Side-chain substitutions in a minibinder against a DUF465 protein

The target is a DUF465 domain-containing protein from an Acidobacteriota bacterium.

Target sequence: MDNKYISERVSSIRQEIEELRNLNEKYRAHNEHAVIEKSAHQNRELRLSQIKQELAIMLKGCGLQLPTP

Starting binder sequence: MAKLSKKQKKRIKKARKKGKKRFKELRKLAKLAEKKKIKKEIRKTAKRYEKGFEKALKSLMPNVSPQIVLDIFAFVAELEVLRLLSQ

A model of the two together, with the target as the first chain:
């Protein structure tokens, strides 16, 4: 496992998560949304799923796995 | 082959302390949810990931950074909390 690569990627992911959190808070603050806003929200949900999968792969490379529901 | 070094054991102890703080802060995000069901799911999610992180620390390979493992578990937990908050 390349700790430096993983550390740099994890740091980049942290920044991305903070951005996604801010955008989702703005979305959550309104009850009605334009079509463009709904589409952007759907893309953020897809991106969140992709990030989770990437993190799961990194953890599996360490011989570990995420908890199951 | 190699057993955990004293340095690695110190890193694990430090990561466990940081983890308790990090997951406590995730549970606090439940306050942002308006629905009681969502508040409950956020707390349950944070608890599930904290337990998974503690289990991972017990089976950690010698060359694996406990801090990176904490970051991964905490980030995934945060992503799930964000999804719950957006509902």
């Amino acid at each position: 496992m390349d700790n430096k690569y993983i550390s740099e990627r994890v740091s980049s992911i942290r920044q991305e998560i903070e951005e996604l959190r801010n955008l989702n808070e703005k979305y959550r603050a309104h009850n009605e949304h334009a079509v463009i806003e709904k589409s952007a929200h759907q893309n953020r949900e897809l991106r969140l799923s992709q990030i989770k999968q990437e993190l799961a792969i990194m953890l599996k490379g360490c011989g570990l796995q995420l908890p199951t529901p | 082959m190699a057993k955990l070094s004293k340095k690695q054991k110190k890193r694990i102890k430090k990561a466990r302390k940081k983890g308790k703080k990090r997951f406590k802060e995730l549970r606090k995000l439940a306050k942002l949810a308006e629905k009681k069901k969502i508040k409950k799911e956020i707390r349950k999610t944070a608890k599930r990931y904290e337990k998974g992180f503690e289990k991972a620390l017990k089976s950690l390979m010698p060359n694996v950074s406990p801090q990176i493992v904490l970051d991964i578990f905490a980030f995934v937990a945060e992503l799930e909390v964000l999804r719950l908050l957006s509902q």

All structures here are computed models of the complex, and all binding outcomes are predictions rather than measurements.

The first step substitutes F to V at position 75, in the binder's third helix. Predicted binding resembles that of the baseline, the best design so far, which is kept. F75 lies against the target's V10, R14 and I17, whereas valine meets R14 and L55. In this design the exchange appears roughly even.

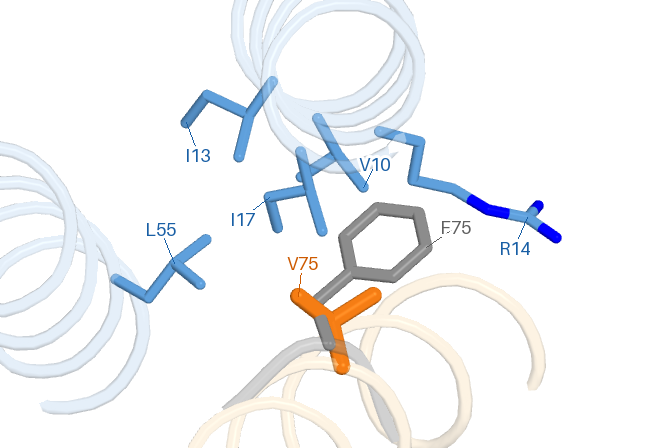
F to V at position 75, with the old side chain gray, the new one orange, and target V10, I13, R14, I17 and L55 blue. These views use one predicted model apiece and draw its polar contacts as dashes; the text follows the consensus of the predictions, so the two can differ.

Following R to Q at position 83, in the same helix, the binder is expected to bind far more tightly. Arginine only grazes the target's E45. Glutamine rests against target L48 and hydrogen bonds to S49 and K52, while the binder's L82 also reaches L48. A neutral amide that can both donate and accept hydrogen bonds probably suits the vicinity of a lysine better than another positive charge does. Q83 enters the baseline.

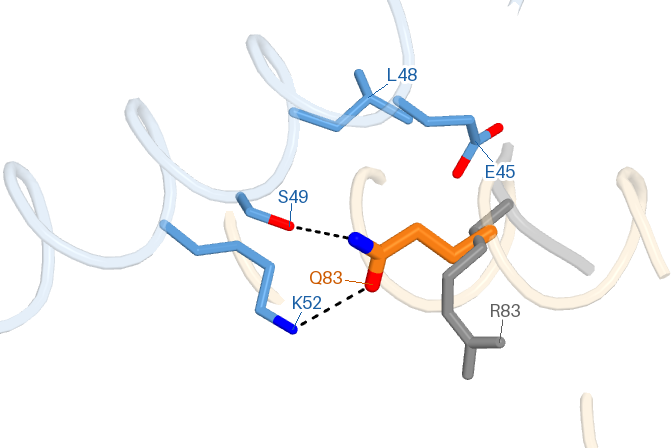
R to Q at position 83, with target E45, L48, S49 and K52.

With Y to F at position 49, in the binder's second helix, predicted affinity is about maintained, and the baseline stands. Either ring lies against the target's P67, so the hydroxyl seems dispensable. The binder's R48 gains a hydrogen bond to the P67 backbone and contact with target T68, without evident benefit.

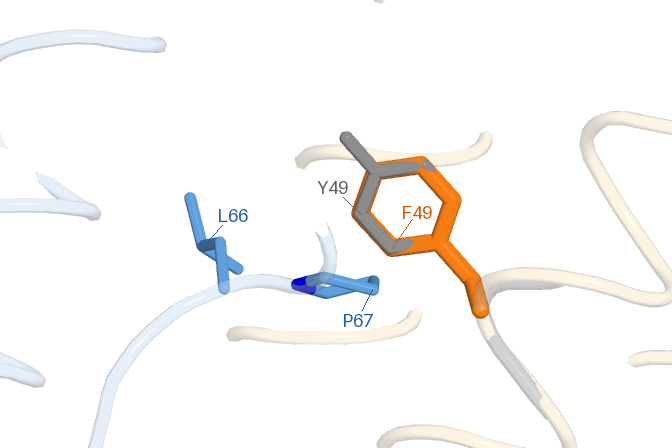
Y to F at position 49, with target L66 and P67.

With E to L at position 80, the modelled binder holds the target far less firmly, and glutamate stays. E80 lies along the target's K52 and forms a salt bridge with it. Leucine cannot pair with the charge and scarcely reaches the lysine. The damage appears to spread, as the binder's L82 and Q83 leave target L48 and Q83 loses its hydrogen bond to target S49.

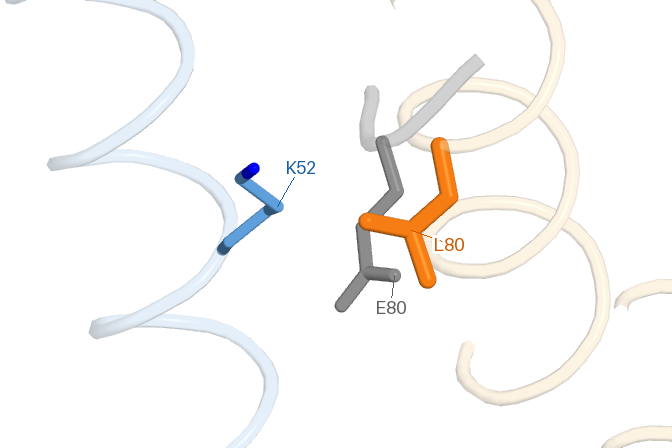
E to L at position 80, with target K52.

Computed binding by the variant with F to Y at position 73 is close to that of the baseline, which is unchanged. F73, in the third helix, touches the target's L59, L66 and P67. Tyrosine keeps L59 and P67 and trades L66 for a hydrogen bond to the backbone of Q65. That bond may do little more than repay the hydroxyl's lost bonds to water.

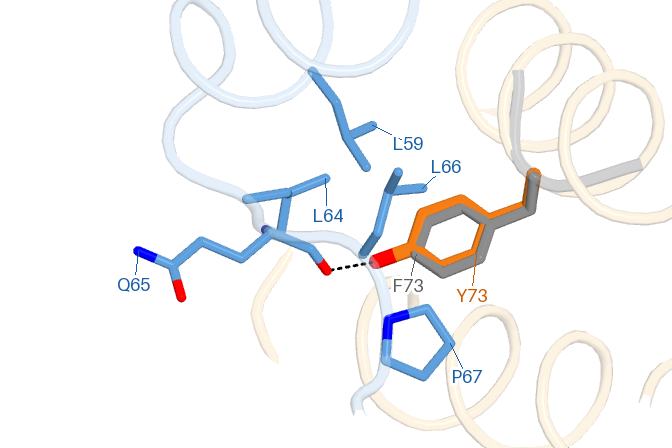
F to Y at position 73, with target L59 and L64 through P67.

After S to A at position 59, in its second helix, the binder is predicted to bind about as tightly as before, so serine remains. Both small side chains merely brush the target's L64, and removing the hydroxyl presumably alters little that the target senses.

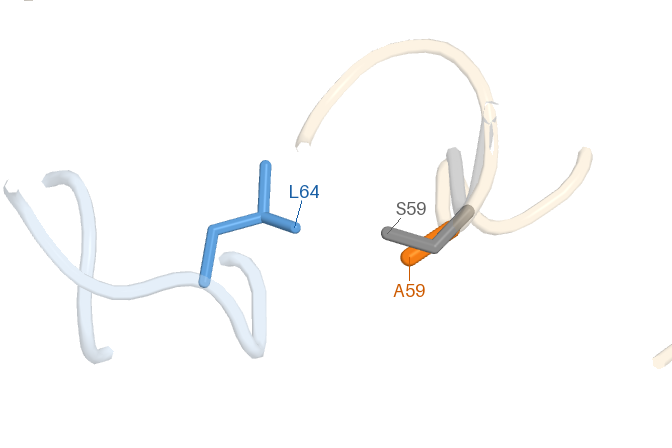
S to A at position 59, with target L64.

Predicted affinity holds roughly steady following F to L at position 75, and the substitution is not adopted. In the present baseline, the ring spans the target's V10, I13, R14, I17 and L55. Leucine keeps only R14 and I17, suggesting that the ring's broad reach is not essential.

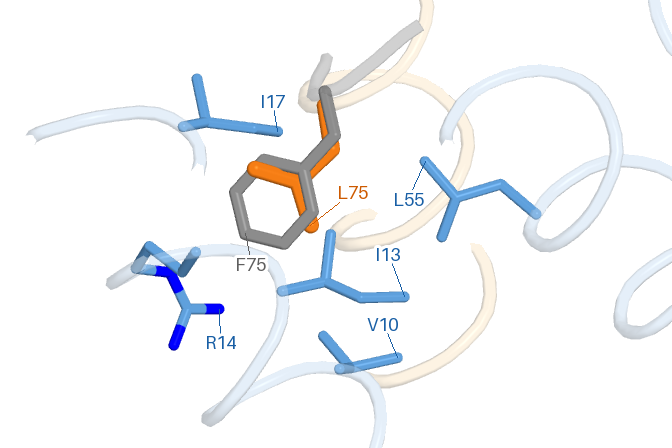
F to L at position 75, with target V10, I13, R14, I17 and L55.

With E to H at position 80, the binder's predicted hold is much weaker, and the baseline stands. Histidine still lies against the target's K52 but makes no salt bridge. Since both leucine and histidine fare badly, the negative charge is probably what matters, and contact alone cannot replace it.

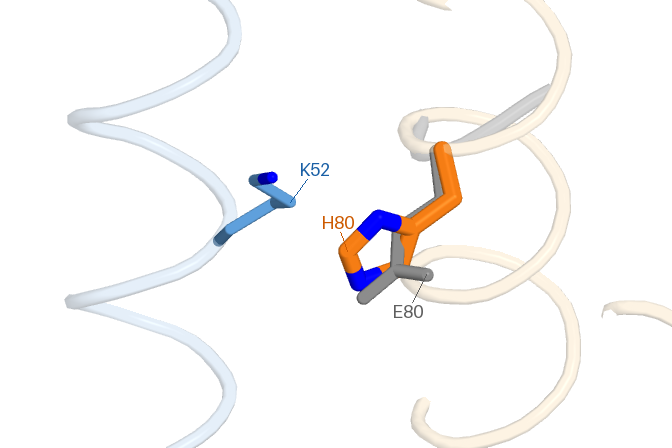
E to H at position 80, with target K52.

Binding by the variant with E to L at position 78 is predicted to trail the baseline by a wide margin, so E78 is retained. This glutamate touches the target's I17 and forms a salt bridge with R21. Leucine loses the bridge and, although hydrophobic, hardly meets I17. The binder's L82 and Q83 also lose their contacts around target L48 and S49, so the ion pair may help seat this end of the helix.

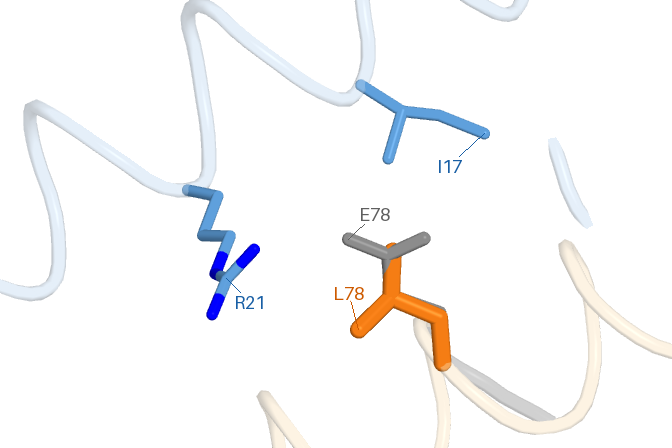
E to L at position 78, with target I17 and R21.

Following S to H at position 86, near its C terminus, the binder is expected to bind less tightly, and serine is kept. S86 hydrogen bonds to the target's E45, whereas histidine lies against R28 and hydrogen bonds there instead. Binder residues E78, E80 and L82 also lose packing, which suggests that the larger ring shifts the helix.

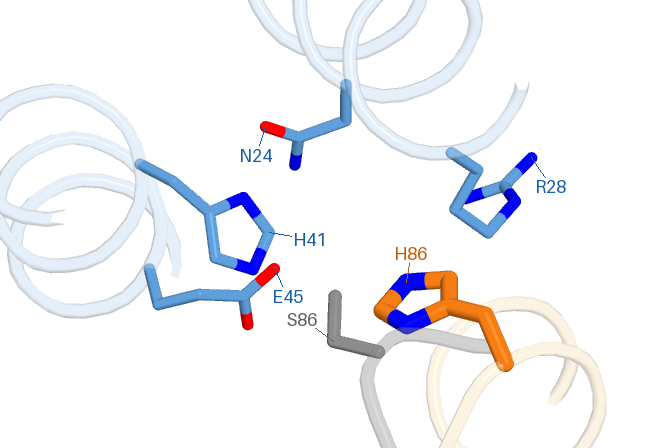
S to H at position 86, with target N24, R28, H41 and E45.

Computed affinity falls steeply after L to K at position 79, which is not carried forward. L79 sits among the target's I17, L48, I51 and K52, and lysine retains only L48. Placing a positive charge in these largely nonpolar surroundings, beside a target lysine, is probably costly.

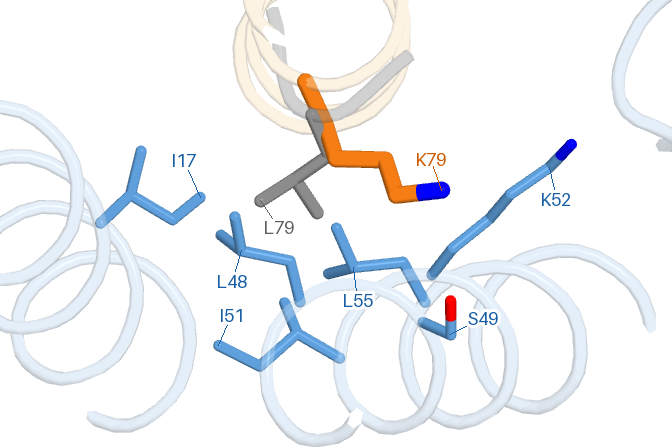
L to K at position 79, with target I17, L48, S49, I51, K52 and L55.

With F to L at position 73, the modelled binder holds the target about as firmly, and the baseline is unchanged. Leucine only skims the target's L59, L66 and P67, where phenylalanine makes firm contact. Together with the tyrosine result, this suggests a tolerant position.

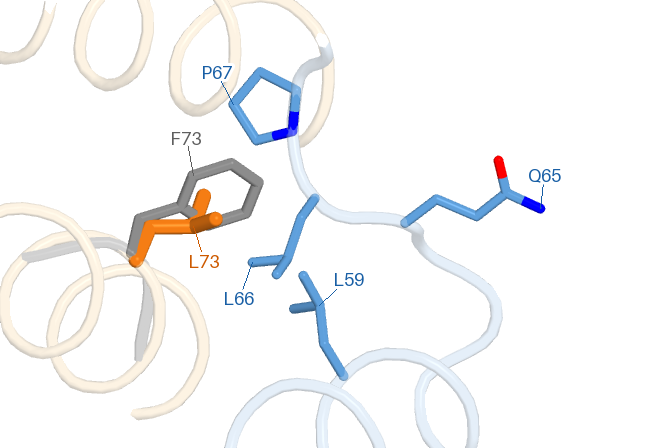
F to L at position 73, with target L59, Q65, L66 and P67.

Predicted binding by the variant with L to G at position 85 falls behind the baseline, so leucine stays. L85 lies against the target's R28, while glycine offers it only a backbone hydrogen bond. The cost may come from the missing side chain, or from glycine's tendency to loosen a helix.

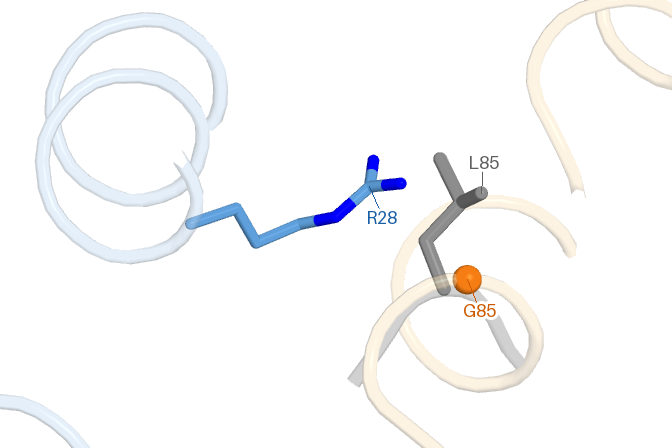
L to G at position 85, with target R28.

When F to V at position 75 is repeated, now with Q83 present, the binder is expected to bind less tightly, and the baseline stands. Valine keeps the target's R14, I17 and L55 but loses V10 and I13. The binder's D71, E78 and L82 also lose contact with target V10, I17 and L48, respectively. The same substitution was neutral in the starting design, so its effect seems to depend on the rest of the interface.

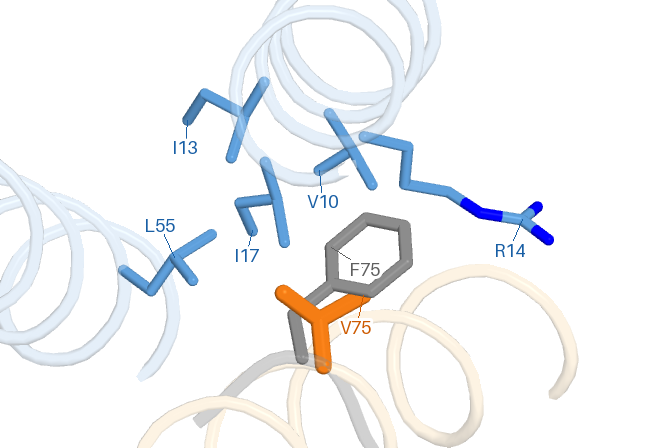
F to V at position 75 in the Q83 design, with target V10, I13, R14, I17 and L55.

Predicted affinity increases following L to V at position 79, and V79 joins Q83 in the baseline. Valine gives up the target's I51 but keeps I17, L48 and K52. The binder's V76 gains contact with K52, though it also does so in several weaker variants. A shorter nonpolar side chain may simply fit this space with less crowding.

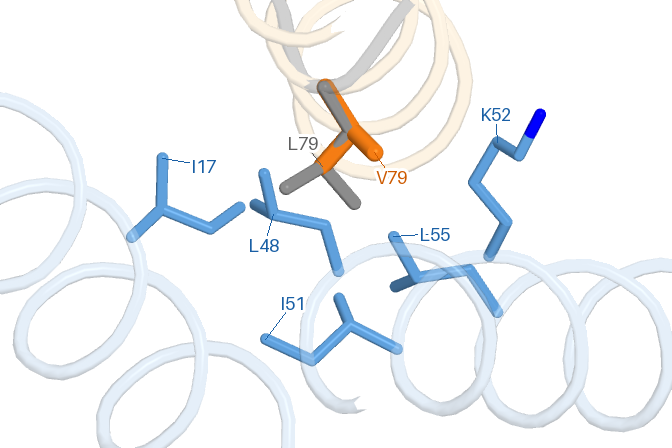
L to V at position 79, with target I17, L48, I51, K52 and L55.

With V to F at position 79, the binder is computed to hold the target far less firmly, and valine remains. The ring keeps the target's L48 and K52 but meets S49 in place of I17. The flanking binder residues E78 and E80 lose their packing against target I17 and K52. Phenylalanine appears too bulky, consistent with valine outperforming leucine.

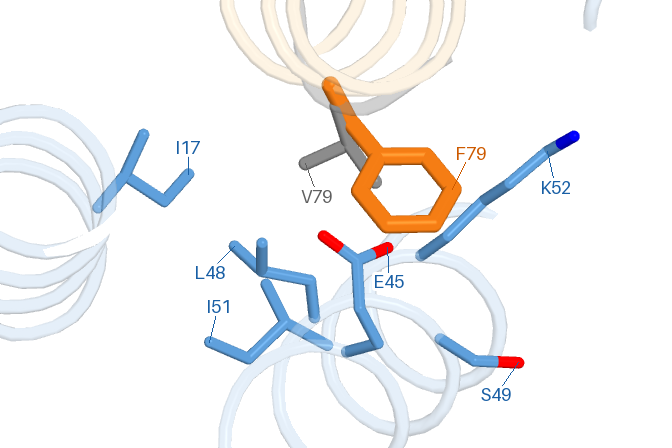
V to F at position 79, with target I17, E45, L48, S49, I51 and K52.

Binding by the variant with F to N at position 75 is predicted to surpass that of the baseline, and N75 is carried forward. Asparagine preserves the ring's contacts with the target's R14 and I17, and replaces packing against V10 with a hydrogen bond to its backbone. Valine and leucine, tested on earlier baselines, cannot make that side-chain bond and brought no gain, so it is a plausible cause. The binder's R22 also comes against target R14, a meeting of like charges that is evidently tolerated.

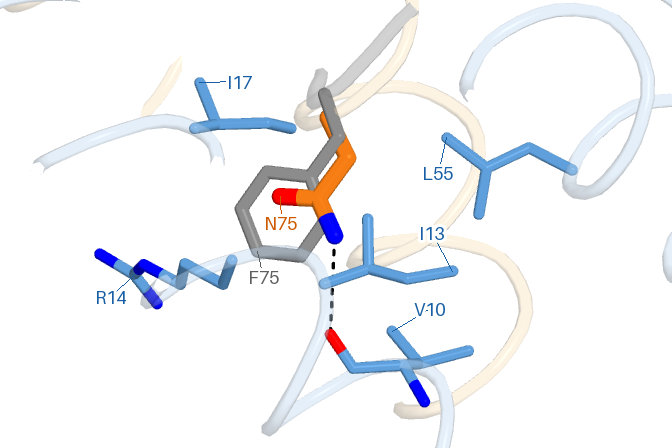
F to N at position 75, with target V10, I13, R14, I17 and L55.

Following L to F at position 85, the binder is expected to bind about as tightly as the baseline, which is kept. Leucine makes only glancing contact with the target's R28 in this model, and phenylalanine lies more fully against it. Given the glycine result, a side chain seems useful here, but extra bulk adds little.

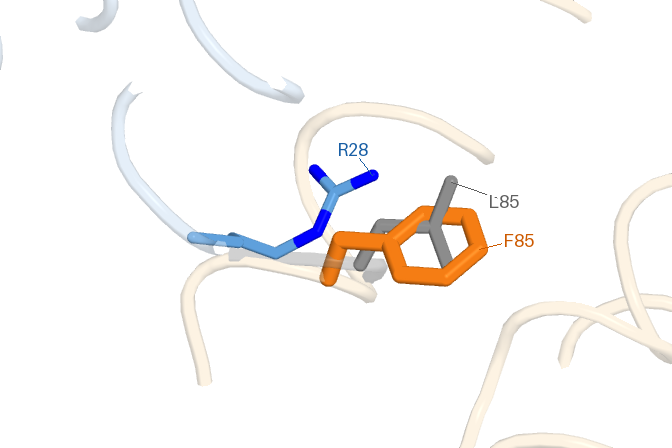
L to F at position 85, with target R28.

The best design overall carries N75, V79 and Q83, and is predicted to bind far better than the starting design, with a confidently modelled interface.

Final binder sequence: MAKLSKKQKKRIKKARKKGKKRFKELRKLAKLAEKKKIKKEIRKTAKRYEKGFEKALKSLMPNVSPQIVLDIFANVAEVEVLQLLSQ

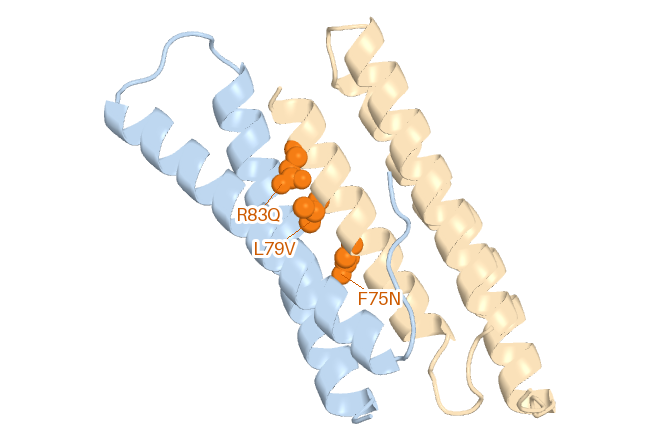
The final complex, with the target pale blue, the binder pale orange, and the side chains that differ from the start as orange spheres.

Against this target, the predictions favor a helix that combines compact nonpolar packing with well-placed polar partners. The binder's I68, I72 and V76, never varied here, cover a stretch that includes target I6, V10, L55 and L59. Binder position 79 does best with a small nonpolar side chain among target I17, L48 and K52. Glutamates at binder positions 78 and 80 pair with target R21 and K52. Neutral amides suit binder positions 75 and 83, with asparagine bonding to the target's V10 backbone and glutamine to its S49 and K52. Near the binder's end, the models favor serine at 86 for target E45, and leucine or phenylalanine at 85 for target R28.

Binder positions 49, 59 and 73 tolerate the conservative substitutions tried. The predictions argue against removing either glutamate's charge, placing lysine or phenylalanine at 79, or using valine at 75 alongside Q83, and against arginine at 83, glycine at 85 and histidine at 86. Touching more of the target does not by itself improve predicted binding, which appears to depend more on matching size, charge and hydrogen bonding to each site.